# Mutating a minibinder against tRNA 2-thiouridine synthesizing protein C

The target is tRNA 2-thiouridine synthesizing protein C from Simiduia.

Target sequence: MQPITTPKKLLFIFTHAGTTDLRAKEGLDALLAAAAFEQSISVVFMGDGVWTLHSPSNPGALGLPAINKQLPALSLYGIDKLYAISTDISQRHISCALENLCLIDDQQLTALIREASQVLRF

Starting binder sequence: GPPPNIIDFSDPEAYKFAPPILDDDKLPSLKELFQFVIQGHFALLSTDDKIKFLEKTLEYYLNDDELSDEEKKIAKEKFEKIIDIFKARRQ

Backbone model:
């Protein structure tokens, strides 16, 4: 039996666009709840999910859950391992202001999946 | 279904079900509460039920005799910050 405070490796994968897709909001909610349990969390944005990272000059709508505005605060909750698929970023010309975002390829994504205890895909 | 270590919310079947973990007649363990999150069920709760879930979980941490006072303080600070995020969404 593992103690509840022992970290498990969780991988959250976001494949759908930002604040307009319920699946991305559901994923953010699950991510925040998992962070409360002091877990080792990695987050990957891929496919259309990389649109969540896009930071145009005035991107947020007031009163909507703006996932891109919540991303910088994730490090305050212990979520520092943020990744995106490089080709998905370049193909969509994503402009991301996050300094802690690490661009990865498919082989690195496969390694993250293999290392994870649990994967949640949104 | 997806492989046992992958839960895929692009599947429409993922939306059908919130287990009765918030049932007042059952007192789940912290392990069961954590499984509810990592199995994706938490994401399907209403905002109010997400708040209730997190508040119940914090109560279990604060009443756990095996946790030190420092560990309880850390849990309280983290849970309250996250609960406040969900409470702000109601407004």
């Amino acid at each position: 039996m593992q103690p509840i405070t022992t970290p498990k490796k969780l991988l959250f994968i976001f494949t759908h666009a930002g604040t307009t897709d319920l699946r991305a909001k559901e994923g953010l909610d699950a991510l925040l709840a998992a962070a409360a349990f002091e877990q080792s969390i990695s987050v990957v944005f891929m496919g259309d999910g990389v649109w969540t990272l896009h930071s145009p000059s005035n991107p947020g709508a007031l009163g909507l859950p703006a996932i891109n505005k919540q991303l910088p605060a994730l490090s305050l909750y212990g979520i520092d391992k943020l990744y995106a698929i490089s080709t998905d970023i370049s193909q969509r010309h994503i402009s991301c202001a996050l300094e802690n975002l690490c661009l990865i390829d498919d082989q690195q994504l496969t390694a993250l999946i293999r290392e994870a205890s649990q994967v949640l895909r949104f | 279904g997806p492989p046992p270590n992958i839960i895929d919310f692009s599947d429409p079947e993922a939306y059908k079900f919130a287990p009765p973990i918030l049932d007042d007649d059952k007192l789940p363990s912290l392990k069961e509460l954590f499984q509810f999150v990592i199995q994706g069920h938490f994401a399907l709760l209403s905002t109010d039920d997400k708040i209730k879930f997190l508040e119940k979980t914090l109560e279990y941490y604060l009443n756990d005799d095996e946790l030190s006072d420092e560990e309880k303080k850390i849990a309280k600070e983290k849970f309250e910050k996250i609960i406040d995020i969900f409470k702000a969404r109601r407004q």

All structures and effects on binding here are computed predictions, presumably sensible but not measured.

## V37→W

The binder mutation V37→W is expected to reduce affinity sharply. V37 sits on the binder's second helix, against A33 and A34 of a target helix. With tryptophan there, the binder can no longer be placed reliably on the target. Alanines let a neighboring helix come very close, so the likely problem is a lack of room for the indole ring. The starting design remains the baseline.

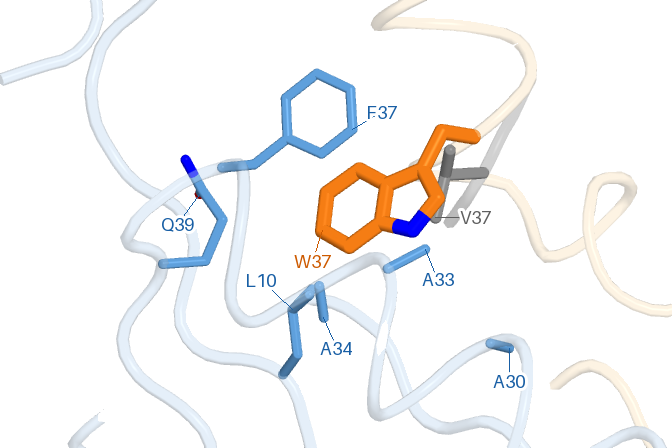
V37→W near target A33, A34 and F37, with the old side chain in gray, the new one in orange and target residues in blue. Dashes in these pictures mark polar contacts in a single prediction; a bond that most other predictions lack is treated as absent in the text.

## F9→M

The F9→M mutant ranks higher and becomes the baseline. Binder F9, in the loop after the binder's strand, touches target L120 and F122 and makes a backbone hydrogen bond with target R121. Methionine gives up L120 but keeps the other two, while binder N5 gains a hydrogen bond to target Q118. A flexible hydrophobic side chain may let the two strands settle together more comfortably than a rigid ring does.

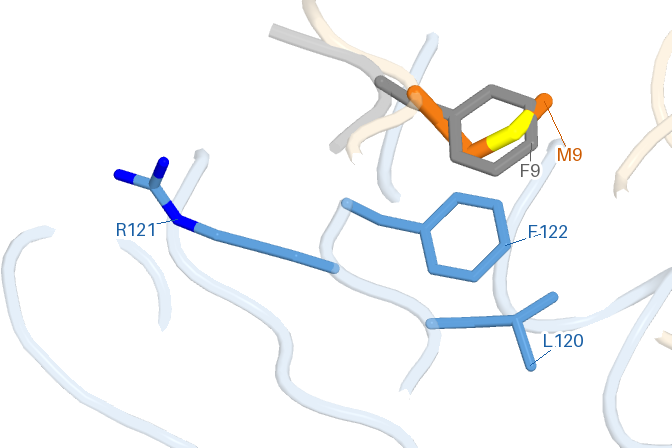
F9→M beside target L120, R121 and F122.

## F79→N

With F79→N, the ranking hardly moves. Both side chains reach from the binder's fourth helix to target A36, so that contact apparently does not need an aromatic ring. Binder L33 also picks up target F37, and binder F86 picks up target L32, without any evident benefit. The baseline keeps F79.

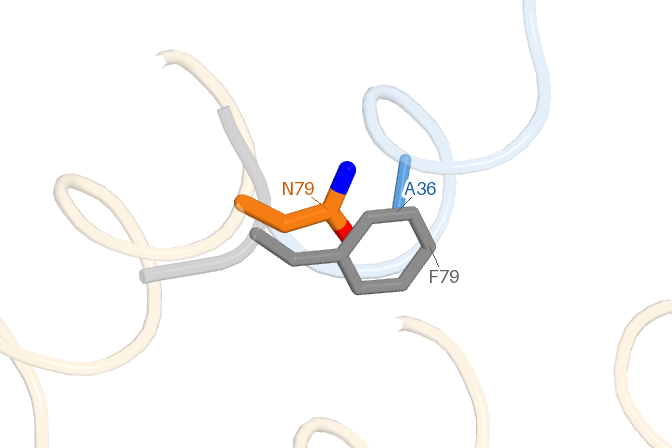
F79→N next to target A36.

## K31→Q

K31→Q is expected to leave affinity about the same. The lysine, on the binder's second helix, only grazes target T5, and the glutamine is just as loosely associated with target I4. Removing a charge probably matters little when it has no real partner. This mutant is not carried forward.

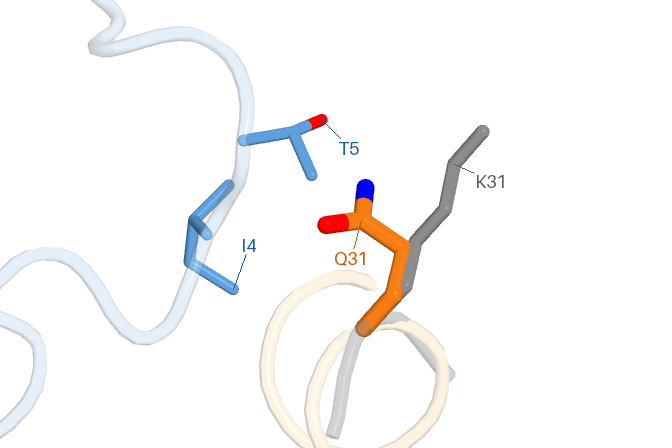
K31→Q with target I4 and T5.

## I6→T

The I6→T mutant ranks level with the baseline, which keeps I6. Either residue on the binder's strand lies against target V119. Nearby, binder N5 trades target Q118 for a hydrogen bond to the backbone of target A116, and binder P4 loses target I113. Threonine is β-branched like isoleucine and suits strands, which may explain the tolerance.

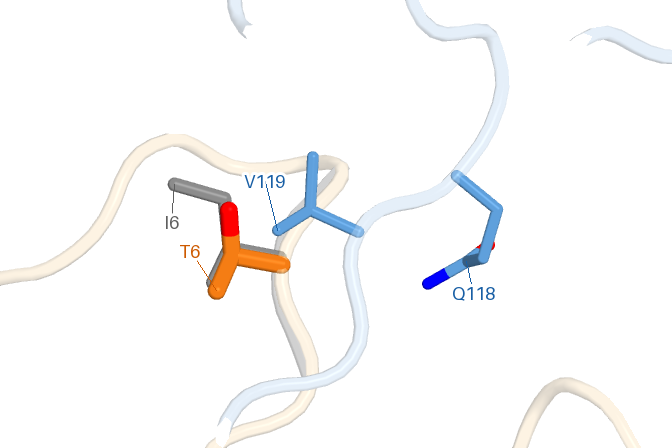
I6→T alongside target Q118 and V119.

## F42→A

F42→A ranks far lower and is dropped. From the loop after the binder's second helix, the phenylalanine covers target D29 and A33. Cutting it back to a methyl group leaves no dependable model of the complex. The ring probably acts as an anchor, burying a stretch of target helix that alanine cannot reach.

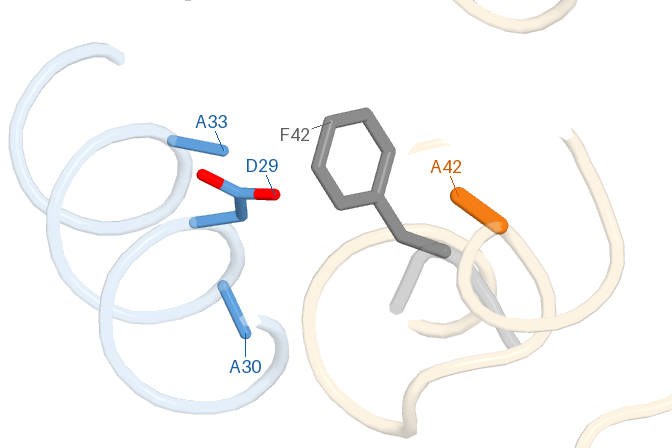
F42→A facing target D29, A30 and A33.

## K50→E, E71→D, F86→W and R89→K

Together, K50→E, E71→D, F86→W and R89→K are expected to reduce affinity greatly. In the baseline, binder K50 and R89 both form salt bridges with target D29, and binder F86 rests against it. R89 also hydrogen-bonds to target Q70, whereas binder E71 merely brushes target M1.

The mutant has no convincing bound arrangement. K50→E is a natural suspect because it puts a negative charge beside an aspartate, but the bulkier tryptophan or the loss of arginine's guanidinium group could also contribute. None of the four is kept.

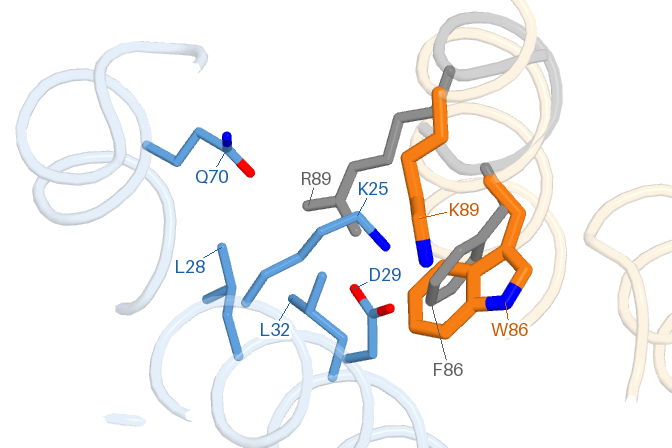
R89→K and F86→W, with the mutant superimposed on the baseline pose near target K25, D29, L32 and Q70.

## M9→K

Making the M9→K substitution lowers the ranking, so methionine stays. The lysine hydrogen-bonds to the backbone of target R114 and A116, abandoning both the backbone pairing with target R121 and the packing against target F122. Binder P4 and N5 change partners too, moving to F122 and R121. This suggests that a charge at position 9 rearranges the whole segment, and that the new bonds do not repay the lost ones.

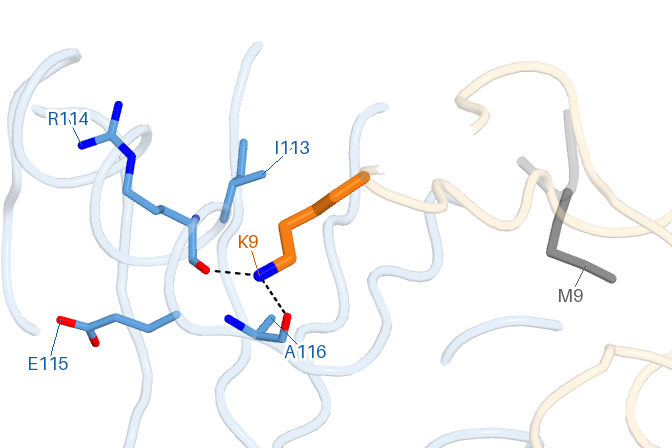
M9→K near target R114 and A116, with the previous binder superimposed on the new pose.

## S10→Y

Predicted affinity is essentially unchanged by S10→Y. In this binder loop, serine touches only target R23. Tyrosine keeps that contact, hydrogen-bonds to target H16 and D21, and reaches target R121 and F122. Elsewhere there are both gains and losses, with binder I82 leaving target A36 and binder I85 leaving target L32. These changes may cancel out, so a richer local network is no guarantee of a better design. The tyrosine is not adopted.

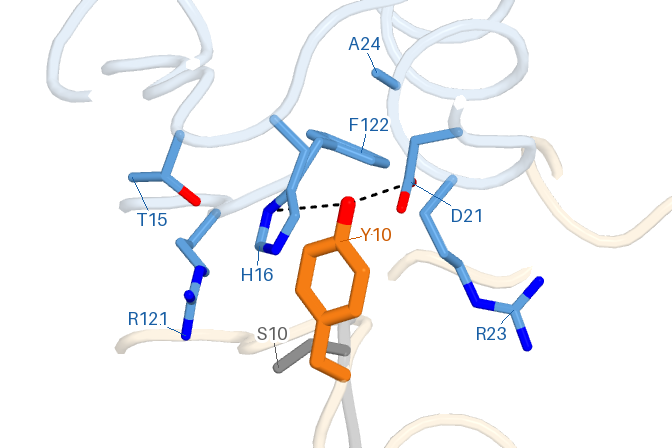
S10→Y among target H16, D21, R23, R121 and F122.

## D64→F

D64→F ranks about even with the baseline. The aspartate lies in a binder loop with no lasting target contact, and the phenylalanine only skims target M1. Binder L33 gains target F37, but the new ring itself seems to find nowhere to bury its surface. D64 stays.

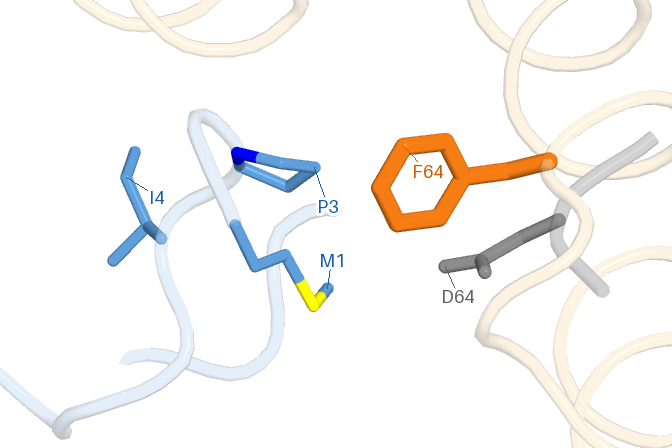
D64→F near target M1, P3 and I4.

## Y61→M

No appreciable change in affinity is expected from Y61→M. On the binder's third helix, methionine meets target I4 as tyrosine does, although binder L54 loses target A33. General hydrophobic bulk appears sufficient here in this background. The baseline retains Y61.

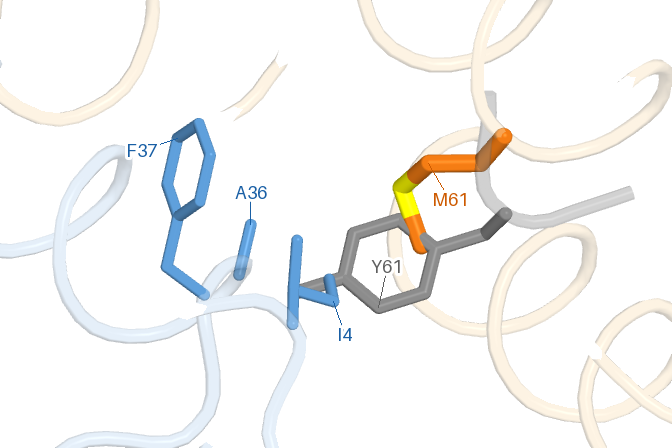
Y61→M with target I4, A36 and F37.

## L30→M, I38→V, F42→R and K78→R

The mutant combining L30→M, I38→V, F42→R and K78→R ranks much lower and is discarded. All four binder positions are at the interface. L30 touches target I4 and F37, I38 touches target K8, L10 and Q118, and F42 covers target D29 and A33. Binder K78 forms a salt bridge with target E38 and a hydrogen bond to the backbone of target A35.

No trustworthy complex emerges after the changes. Given the F42→A result, losing that ring could be enough, but the three more conservative mutations cannot be cleared.

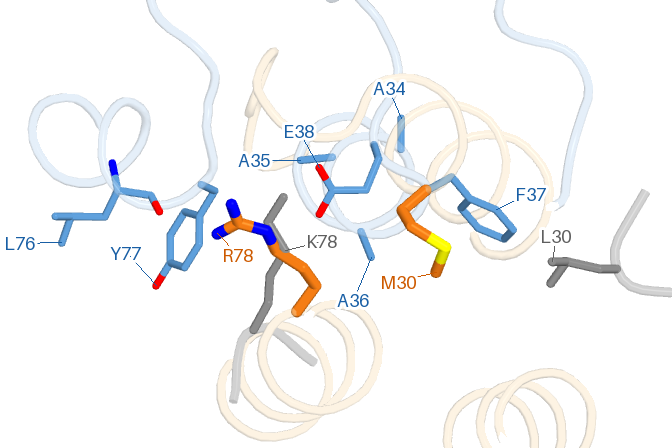
L30→M and K78→R, with the mutant overlaid on the baseline pose beside target A35, A36, F37 and E38.

## S10→T, K31→Q, A43→V and A75→I

As a set, S10→T, K31→Q, A43→V and A75→I are expected to enhance affinity, and all four enter the baseline. Binder T10 shifts from target R23 to target H16, R121 and F122, while binder Q31 has no persistent partner. V43, in a binder loop, keeps alanine's contact with target E26, and I75 on the fourth helix just reaches target E38.

Binder Y15 also gains packing and a hydrogen bond with target E26, and binder L33 meets target F37. Modest extra bulk around the interface may improve the fit, though this mutant cannot show which mutation is responsible.

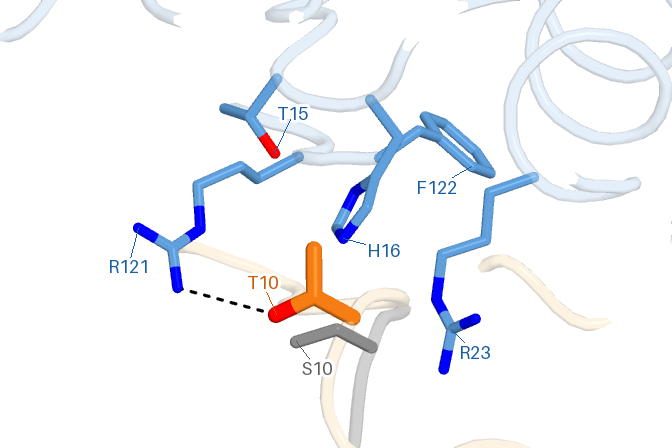
S10→T surrounded by target H16, R23, R121 and F122.

## H41→Y

A large reduction in affinity is predicted for H41→Y, so histidine stays. Neither residue at this binder loop position holds a contact with the target. The changes are elsewhere: binder T10 loses target H16 and R121, and binder Y15 loses its packing with target E26, while binder I6 and I7 gain contacts. These shifts do not readily explain so large a drop. One possibility is that tyrosine disturbs the loop that presents F42.

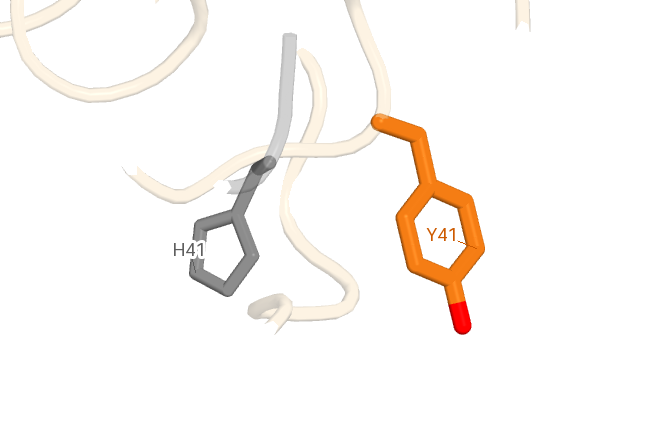
H41→Y, with no target residue near enough to be drawn.

## T10→S

Reverting with T10→S leaves the ranking about where it is, and the baseline keeps threonine. Serine returns to target R23 and releases target H16, R121 and F122. Binder I7 gains target Q118 and L120, while binder Y15 packs less with target E26. Since K31→Q alone is also neutral, the earlier four-mutation gain more plausibly involves A43→V, A75→I or a combined effect.

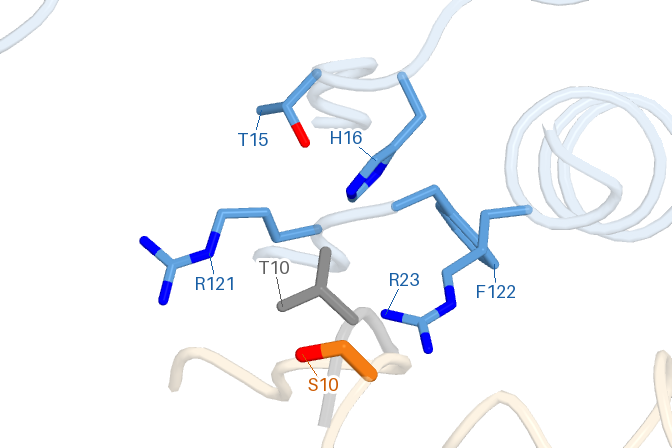
T10→S near target H16, R23, R121 and F122.

## T10→S, S29→P, L30→G and F34→N

Combining T10→S, S29→P, L30→G and F34→N sends the ranking far lower, and the baseline stands. On the binder's second helix, F34 normally nestles among target I4, K8, L10, F37 and Q39, with binder L30 also against F37. Binder S29 makes no regular contact.

The mutant's position on the target is too uncertain to interpret. T10→S is tolerated alone, so suspicion falls on the others. Glycine and asparagine remove much hydrophobic surface, and adjacent proline and glycine may also reshape the start of the helix.

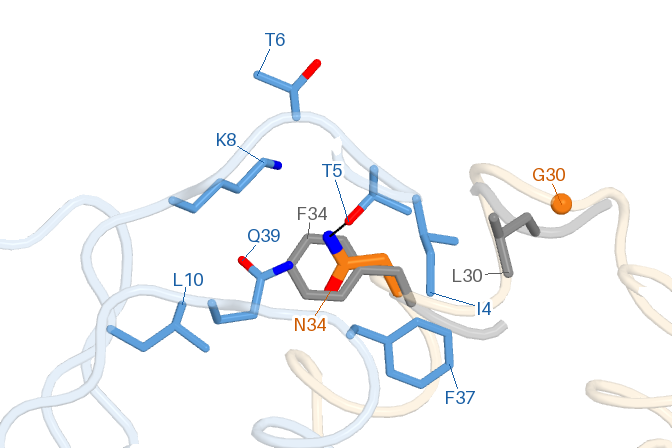
F34→N and L30→G with target I4, K8, L10, F37 and Q39.

## F42→Y

F42→Y is expected to reduce affinity and is not kept. Tyrosine lies over target D29 and A33 just as phenylalanine does, so the contacts alone give no explanation. The added hydroxyl may be costly to bury or awkward to fit. The loss is milder than with alanine, consistent with a site that needs a ring and prefers it nonpolar.

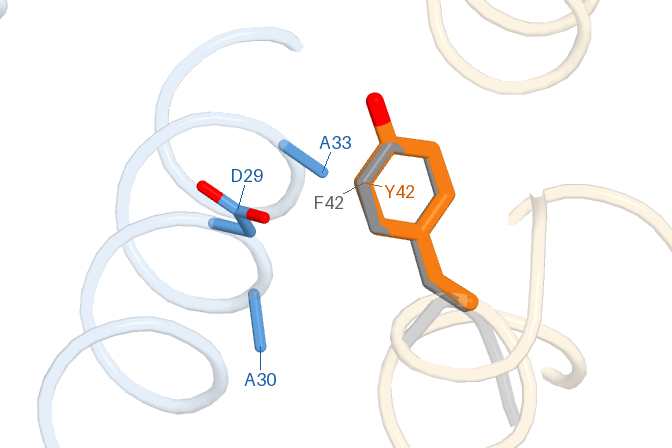
F42→Y against target D29, A30 and A33.

## F79→N in the T10, Q31, V43, I75 background

On the current baseline, F79→N ranks higher and is carried forward. Asparagine preserves the contact with target A36 and adds a hydrogen bond to its backbone, which a phenylalanine side chain cannot do. Binder V37 and Y61 both gain packing against target F37, and Y61 also hydrogen-bonds to that residue's backbone.

In the earlier background, the same mutation is neutral and makes neither hydrogen bond. Binder I75, one helical turn away, may help position the amide, although any of the four intervening mutations could be involved.

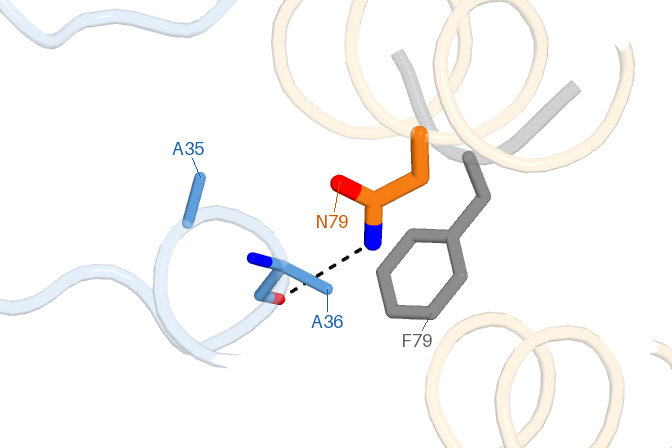
F79→N beside target A35 and A36.

## The resulting design

The best design carries F9→M, S10→T, K31→Q, A43→V, A75→I and F79→N. It ranks far higher than the starting binder, and its interface is predicted with confidence.

Final binder sequence: GPPPNIIDMTDPEAYKFAPPILDDDKLPSLQELFQFVIQGHFVLLSTDDKIKFLEKTLEYYLNDDELSDEEKKIIKEKNEKIIDIFKARRQ

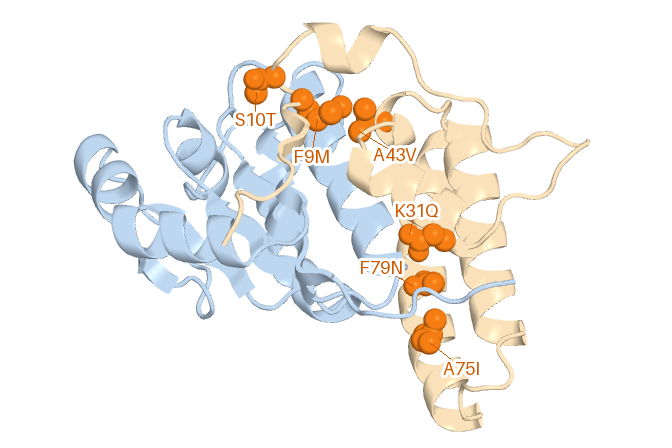
The whole final complex, with the target in pale blue, the binder in pale orange and side chains that differ from the start as orange spheres.

## What this target wants from a binder

The predictions favor close hydrophobic packing around the target surface from D29 to F37. Binder position 42 does best with phenylalanine, and position 37 with compact valine rather than tryptophan. Binder L30, F34 and I38 extend this patch from target F37 toward target L10, although their mutations are tested only in groups. Binder I82, I85 and F86 cover the other side, around target L32.

Around that core, the models favor well-placed polar groups. Binder K50 and R89 offer positive charge to target D29, and binder K78 does the same for target E38. In the background containing V43 and I75, binder N79 offers an amide to the backbone of target A36.

Along the target's last strand, the favored arrangement pairs the backbone of binder residues 5, 7 and 9 with target V119 and R121. Position 9 prefers a flexible hydrophobic side chain, with methionine ranking above both phenylalanine and lysine. Binder positions 6, 10, 31, 61 and 64 tolerate the single substitutions tried.

The predictions argue against a bulky ring at binder position 37, a smaller or more polar residue at 42, lysine at 9 and tyrosine at 41. Less directly, they also discourage placing negative charge beside target D29 or stripping hydrophobic side chains from the binder's second helix.